The target was a DUF4183 domain-containing protein from Bacillales.

Target sequence: MPIIHRYFYIVTADLDLTNGVTLPATLFWNDNADNITEFTLFSPNGYVNLYINAVMQEGGIYTITPAALTIVPYNATLYRGTPIIIESLGFMTN

Starting minibinder: DGEEYVGVAISKEIAKNASKEEIKEMKEKAKKIAEYIKENYGVEEAKLMPFPFEDGTVWLLAYFPFYAKSLEEAIKRAEKIFDEVLEKLN

Here is the predicted structure of the unmutated complex.
């Protein structure tokens, strides 16, 4: 059974993605509505999904580290209030 | 059976210039409404999070993961549930 950690952020001011954007992990809340300092990633035994405005994004438009989410250059603006959700999925042997 | 597990996120500004006490009340209401959604719509992992900004505005983030035949169906279901959430917050 997979282990799933979710992290939630709402864009506080319009973000122009033309040159990409990096969002520190400290902007996000976990499932308990607590701020976090780092994303928990399960590489190599896991993967990450990114959802922007209710839609899962293809994996090629972003990268993630424990410290930050980076969205590659894209011809769009993320408006204030846009939800961004990260799912970090891990598969542990027990 | 031909269904996928789909998470739908919806957000909306629900307050301007909210006080710390009003934000606390919104958080408590949101927790109760989320339990109602889990029990009455079967959305076990539903989340409702009032997200306060520094300028006093509050946005409600709703996350509804469930099984649906398509993304379009999932969005329509989530929007209907979200409308009820907004009614209950008022």
């Amino acid at each position: 059974m997979p282990i799933i950690h979710r992290y939630f952020y709402i864009v506080t001011a319009d973000l122009d993605l033309t040159n990409g954007v990096t969002l520190p992990a400290t902007l996000f809340w976990n499932d308990n509505a607590d701020n976090i300092t780092e994303f928990t990633l399960f590489s190599p035994n896991g993967y990450v999904n990114l959802y922007i405005n209710a839609v899962m994004q293809e994996g090629g438009i972003y990268t993630i580290t424990p410290a930050a989410l980076t969205i590659v250059p894209y011809n769009a603006t993320l408006y204030r209030g846009t939800p961004i959700i990260i799912e970090s999925l891990g598969f542990m042997t027990n | 059976d031909g269904e996928e597990y789909v998470g739908v996120a919806i957000s909306k500004e629900i307050a301007k210039n909210a006080s710390k006490e009003e934000i606390k009340e919104m958080k408590e209401k949101a927790k109760k409404i989320a339990e109602y959604i889990k029990e009455n719509y079967g959305v076990e992992e539903a989340k409702l999070m009032p997200f306060p900004f520094e300028d006093g505005t509050v946005w409600l983030l709703a996350y509804f993961p469930f099984y649906a035949k398509s993304l379009e169906e999932a969005i329509k279901r989530a929007e209907k549930i979200f409308d009820e959430v907004l009614e209950k917050l008022n």

All structures and binding outcomes described here were predicted by computation, not measured.

## Step 1: Ser11→Thr + Pro65→Arg

Checked in silico, this pair looked like an upgrade and became the baseline, the design on which further substitutions were made. Thr11 kept serine's hydrogen bond to the backbone of target Gly81 and, with its extra methyl group, also packed against target Ile10 and Pro83. Where proline had made no lasting contact, Arg65 formed a salt bridge with target Glu87, despite lying near the target's positive Arg6. Either substitution could have supplied the gain.

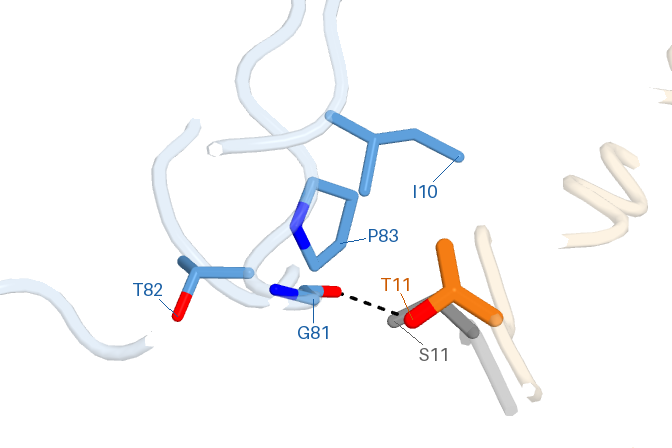
Ser11→Thr, with the old side chain in gray, the new one in orange, and target Ile10, Gly81 and Pro83 in blue. Here and below, any dashes link polar atoms that lie close in one sampled model; the text follows the consensus of the predictions, so the two can differ.

## Step 2: Phe51→Trp + Trp59→Gln

The predicted outcome was a loss of affinity, so the baseline stood. Trp51 retained phenylalanine's contacts and added target Tyr9, but Gln59 only grazed target Arg80 and Gly81, against which tryptophan had rested. Losing that broad ring plausibly outweighed the added contact.

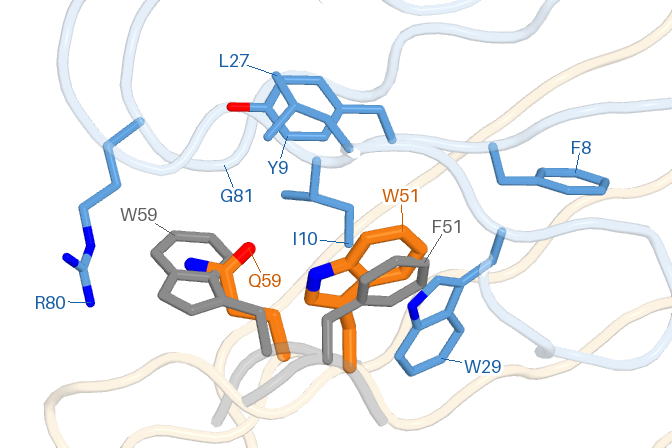
Phe51→Trp + Trp59→Gln, with target Phe8, Tyr9, Ile10, Trp29, Arg80 and Gly81.

## Step 3: Lys27→Pro + Thr57→Arg

This mutant looked like a large setback in the model and was dropped. No reliable binding arrangement emerged. In the baseline, Lys27 lay against target Trp29 and Thr57 hydrogen-bonded to target Arg80. Proline may have disrupted the binder's first helix, and the new arginine may have repelled Arg80.

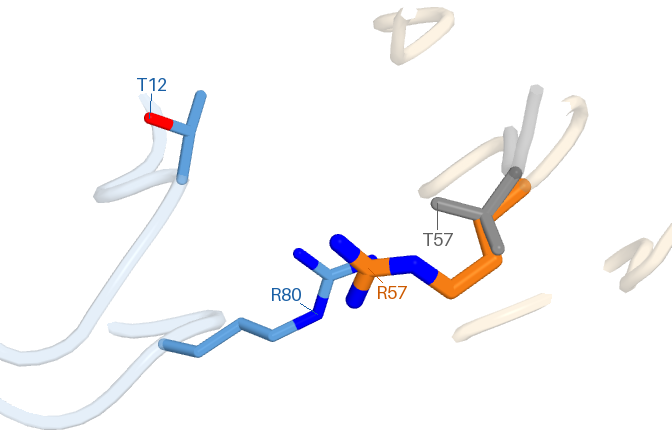
Thr57→Arg, laid onto the earlier design's pose, beside target Thr12 and Arg80.

## Step 4: Glu45→Arg + Phe53→His

In silico, these substitutions lowered affinity, and neither was kept. Arg45 replaced a salt bridge to target Arg6 with a presumably unfavorable pairing of like charges. His53 gained a hydrogen bond to the backbone of target Ile10 but gave up phenylalanine's packing against target Arg80, which formed a new salt bridge with binder Glu13.

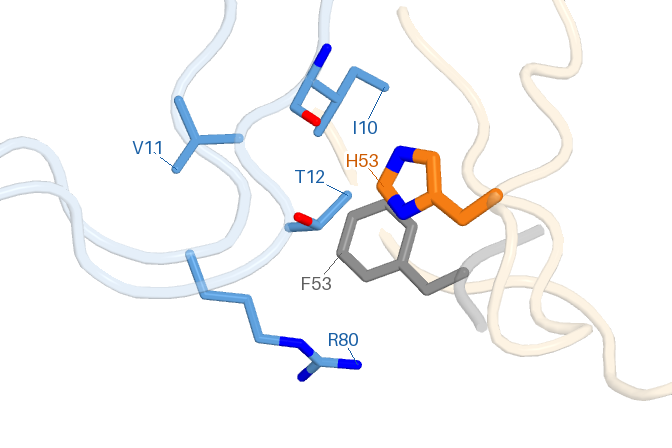
Phe53→His, with target Ile10, Thr12 and Arg80.

## Step 5: Pro50→Glu + Trp59→Asn

On computational testing, the pair appeared to be a severe downgrade and was discarded. The binder could not be placed with confidence. Pro50 had only brushed target Trp29, whereas Trp59 had covered target Arg80 and Gly81. Removing the tryptophan was again a likely cause, although a new charge in the second strand could also have mattered.

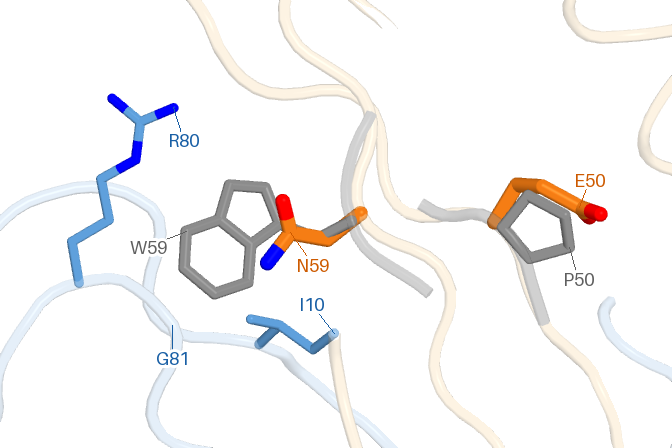
Pro50→Glu + Trp59→Asn, with target Ile10, Arg80 and Gly81.

## Step 6: Ala9→Leu + Met49→Ile

The prediction was a large loss of affinity, leaving the baseline unchanged. Ala9 had sat against target Pro83, and Met49 against target Phe8 and Ala33. Leucine may have been too bulky, or isoleucine's branching awkward, but there was no trustworthy complex from which to decide.

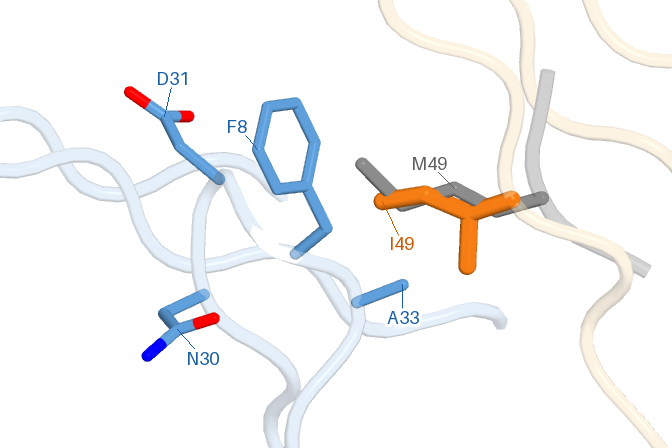
Met49→Ile, with target Phe8, Asp31 and Ala33.

## Step 7: Glu45→Gln + Leu60→Val

The modelled mutant looked about equal to the baseline and was not adopted. Gln45 lost the salt bridge to target Arg6, and binder Trp59 lost its packing against target Arg80. Position 60 scarcely reached target Ile10 with either side chain. The salt bridge therefore seemed dispensable in this setting.

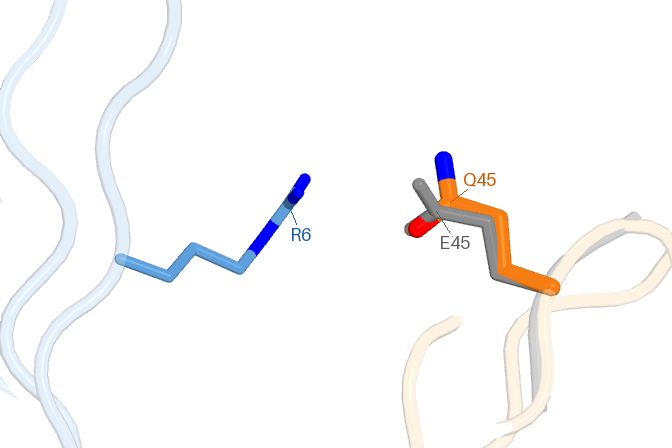
Glu45→Gln beside target Arg6.

## Step 8: Gly7→Leu + Glu45→Asp

These substitutions were computed to raise affinity, and both entered the baseline. Glycine had made no stable contact, but Leu7 reached from the first strand to target Tyr51 and Ala54. Binder Tyr63 also gained a hydrogen bond to target Glu87. Because Asp45 simply preserved the salt bridge to target Arg6, the new hydrophobic packing was the likelier cause.

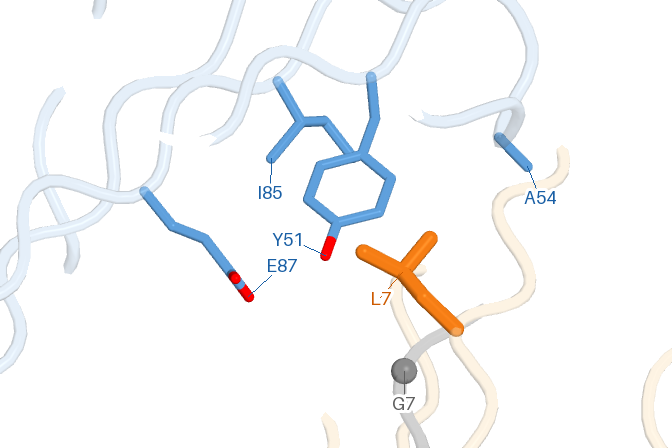
Gly7→Leu, with target Tyr51, Ala54, Ile85 and Glu87.

## Step 9: Asp45→Glu + Lys47→Ile

Examined in silico, the pair looked like an upgrade and was carried forward. Glu45 maintained the bridge to target Arg6. Lys47 had paired with target Asp31, but at the price of sitting near Arg6. Ile47 gave up both charge interactions and kept the packing against target Phe8, an aromatic surface that probably suited a nonpolar neighbor. Binder Lys31 also gained a hydrogen bond to the backbone of target Asn32.

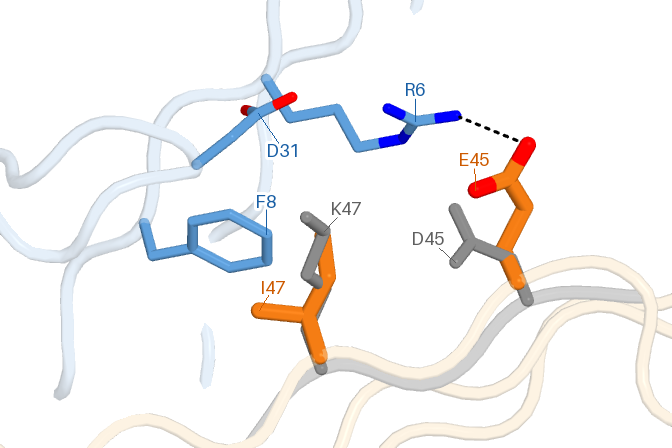
Asp45→Glu + Lys47→Ile, with target Arg6, Phe8 and Asp31.

## Step 10: Pro52→Val + Leu61→Tyr

The predicted result was a steep fall in affinity, and the pair was rejected. Tyr61 kept leucine's contacts with target Phe8 and Ile10 and added others, including a hydrogen bond to the backbone of target Ile84. However, target Trp29 lost its packing with binder positions 52 and 49, and binder Lys31 lost its hydrogen bond. The larger ring or the missing proline may have disturbed the surrounding fit.

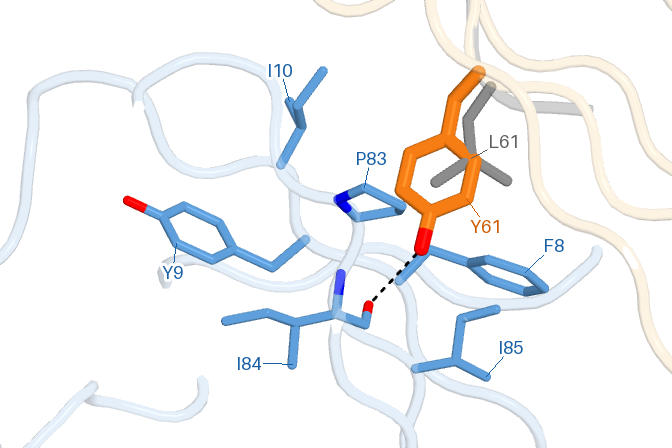
Leu61→Tyr, with target Phe8, Ile10, Pro83, Ile84 and Ile85.

## Step 11: Trp59→His + Leu61→Trp

This mutant looked far weaker in the prediction and was set aside. Its position on the target was uncertain. Trp59 had lain against target Gly81, and Leu61 against target Phe8 and Ile10. Shrinking one side chain while enlarging its neighbor may have spoiled the third strand's match to that surface.

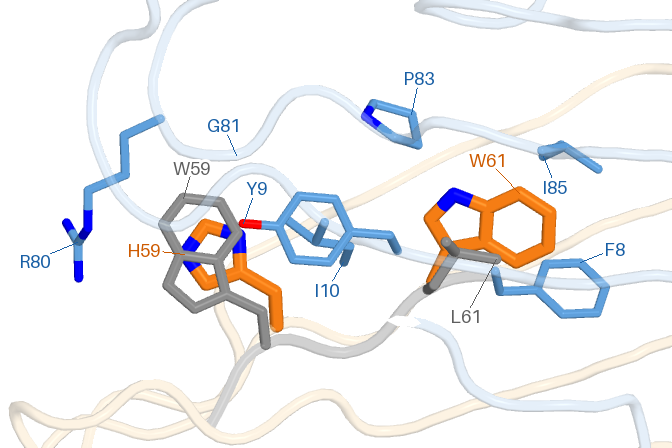
Trp59→His + Leu61→Trp, with target Phe8, Ile10, Arg80 and Gly81.

## Step 12: Ala9→Met + Lys27→Glu

In silico, the pair sharply lowered affinity, so the baseline was retained. Met9 pressed against target Asn53, Ala54, Pro83 and Ile85, a patch alanine had only skimmed. Glu27 lost lysine's packing against target Trp29 and its hydrogen bond to the backbone of target Ala33, while binder Thr11 and Met49 also lost contacts. Crowding at position 9 would agree with step 6, and a need for Lys27 with step 3.

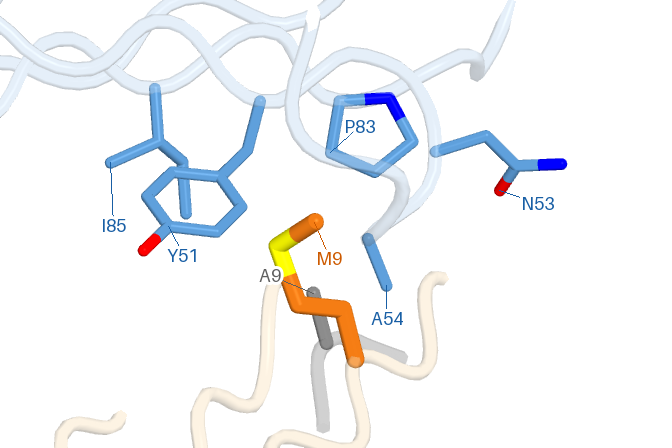
Ala9→Met, with target Asn53, Ala54, Pro83 and Ile85.

## Step 13: Ile47→Lys + Arg65→Lys

Checked computationally, this combination was a major downgrade and was not kept. Lys47 touched target Asp31 instead of Phe8. Lys65 preserved the salt bridge to target Glu87, but lost arginine's hydrogen bond to target Tyr51 and lay near target Arg6. Binder Lys31 and Tyr63 lost hydrogen bonds too. Conserving the charge at position 65 had not conserved its interactions.

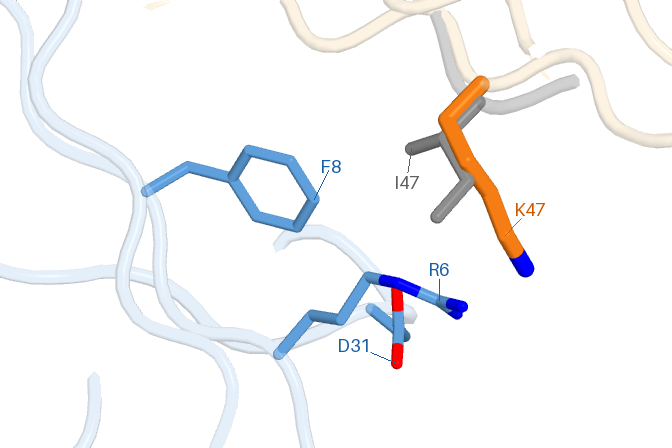
Ile47→Lys, with target Arg6, Phe8 and Asp31.

## Step 14: Ile47→Ala + Leu61→Ile

A large loss of affinity was predicted, and the baseline stood. Both positions still touched target Phe8, and Ile61 still met target Ile10, although binder Thr57 lost its hydrogen bond to target Arg80. The contacts did not readily explain so large an effect.

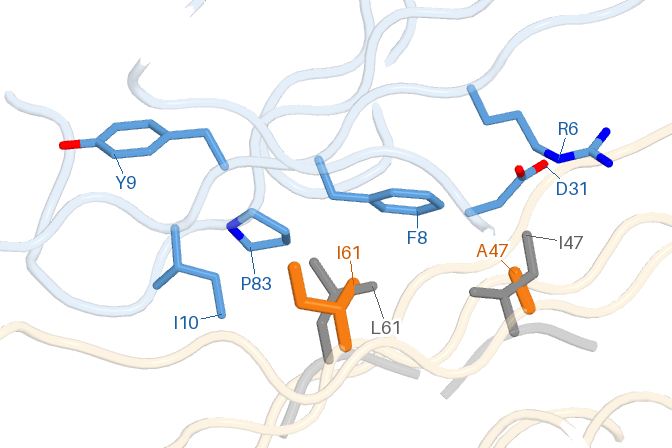
Ile47→Ala + Leu61→Ile, with target Phe8, Ile10 and Asp31.

## Step 15: Leu71→Lys + Ile75→Asp

The mutant looked like an improvement in the model and became the baseline. Both positions lay in the second helix, where neither had made a persistent target contact. Lys71 now just reached target Ala54, Asp75 stayed clear, and binder Trp59 regained its packing against target Arg80. These small changes left the cause unclear, and the effect may have been indirect.

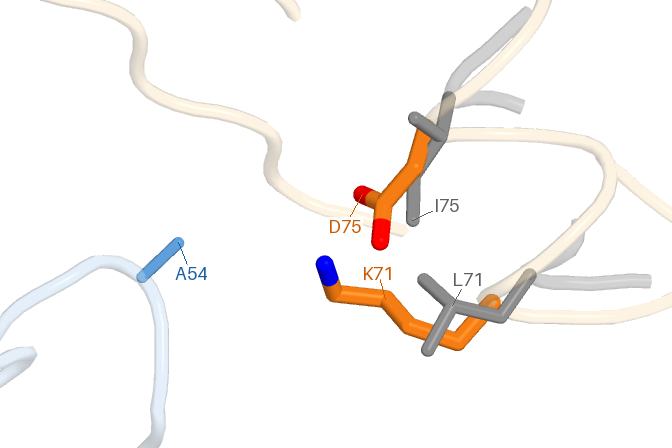
Leu71→Lys + Ile75→Asp, with target Ala54.

## Step 16: Met49→Leu + Phe51→Val

By computation, these substitutions were expected to raise affinity, and both were kept. Leu49 held target Phe8 and Ala33 but released Trp29, as did binder Lys27. Val51 held target Ile10 and Trp29 but released Phe8 and Tyr9. Added contact thus could not explain the gain, although valine's preference for β-strands may have helped.

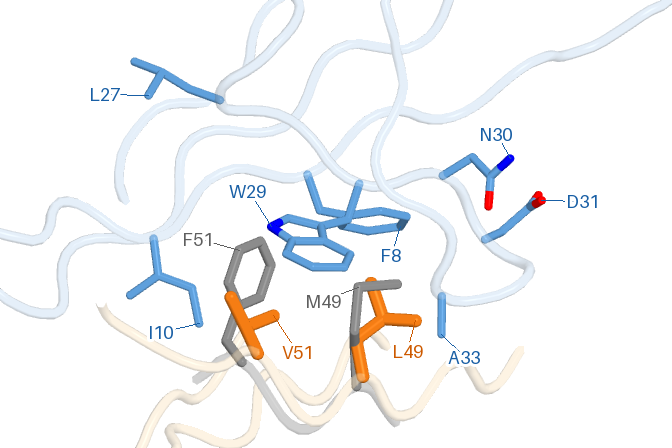
Met49→Leu + Phe51→Val, with target Phe8, Ile10, Trp29 and Ala33.

## Step 17: Phe53→Ile + Leu61→Ala

Tested in silico, the pair looked like a severe downgrade and was discarded. Ile53 kept target Thr12 but lost Ile10 and Arg80. Ala61 lost target Phe8 and hardly reached Ile10, which also slipped from binder Val51. The smaller side chains probably left this hydrophobic patch poorly covered.

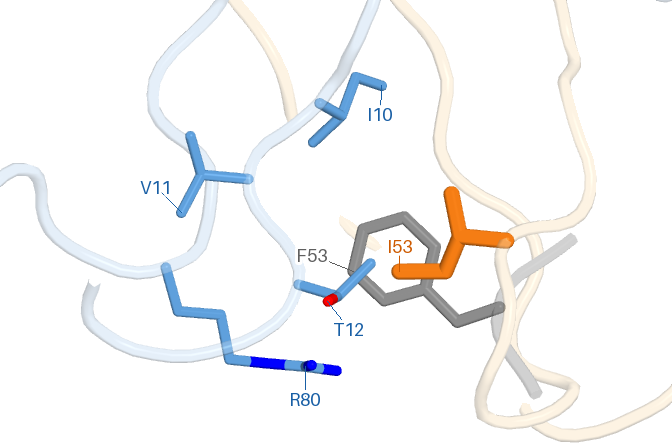
Phe53→Ile, with target Ile10, Thr12 and Arg80.

## The resulting design

The best design was the baseline from step 16, predicted to bind far better than the start and modelled with a confident interface. It carried Gly7→Leu + Ser11→Thr + Lys47→Ile + Met49→Leu + Phe51→Val + Pro65→Arg + Leu71→Lys + Ile75→Asp, position 45 having returned to glutamate.

Final sequence: DGEEYVLVAITKEIAKNASKEEIKEMKEKAKKIAEYIKENYGVEEAILLPVPFEDGTVWLLAYFRFYAKSKEEADKRAEKIFDEVLEKLN

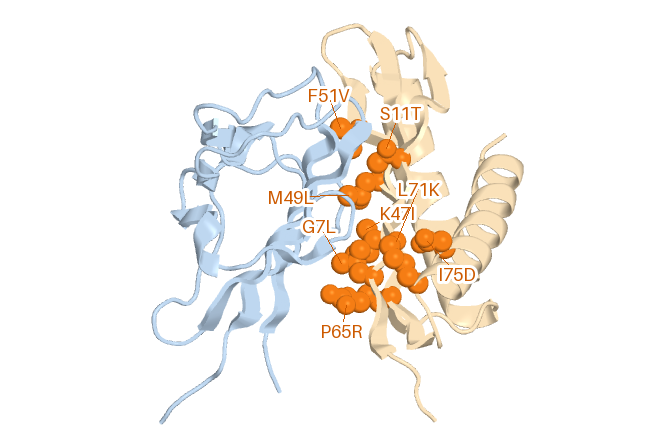
The final complex, with the target in pale blue, the binder in pale orange, and side chains that differ from the start as orange spheres.

## What the predictions favored

Because substitutions came in pairs, preferences at single positions remained inferences. The predictions favored a binder sheet that covered target Phe8, Ile10 and Trp29 with medium-sized aliphatic side chains: Ile47, Leu49, Val51 and Leu61. Beside these, binder Pro52 met target Trp29, and the aromatic Phe53 and Trp59 spanned target Ile10 and Arg80. On the first strand, they favored Leu7 against target Tyr51 and Ala54, with a small Ala9 and a hydrogen-bonding Thr11 near target Pro83.

Polar contacts surrounded this core. Binder Asp55 and Thr57 engaged target Arg80, binder Tyr63 and Arg65 engaged target Glu87, and binder Lys27 and Lys31 held the target loop at Asn32 and Ala33. Opposite target Arg6, position 45 accepted an acid or neutral glutamine.

The models disfavored variants with a positive charge at binder position 45 or 47, alanine at 47, bulk at 9, or replacements for Lys27, Pro52, Phe53 or Trp59. Every variant that replaced Leu61 fared far worse, whether the side chain was larger, smaller or merely branched differently. Overall, the predictions favored side chains that fitted together over those that individually touched more of the target.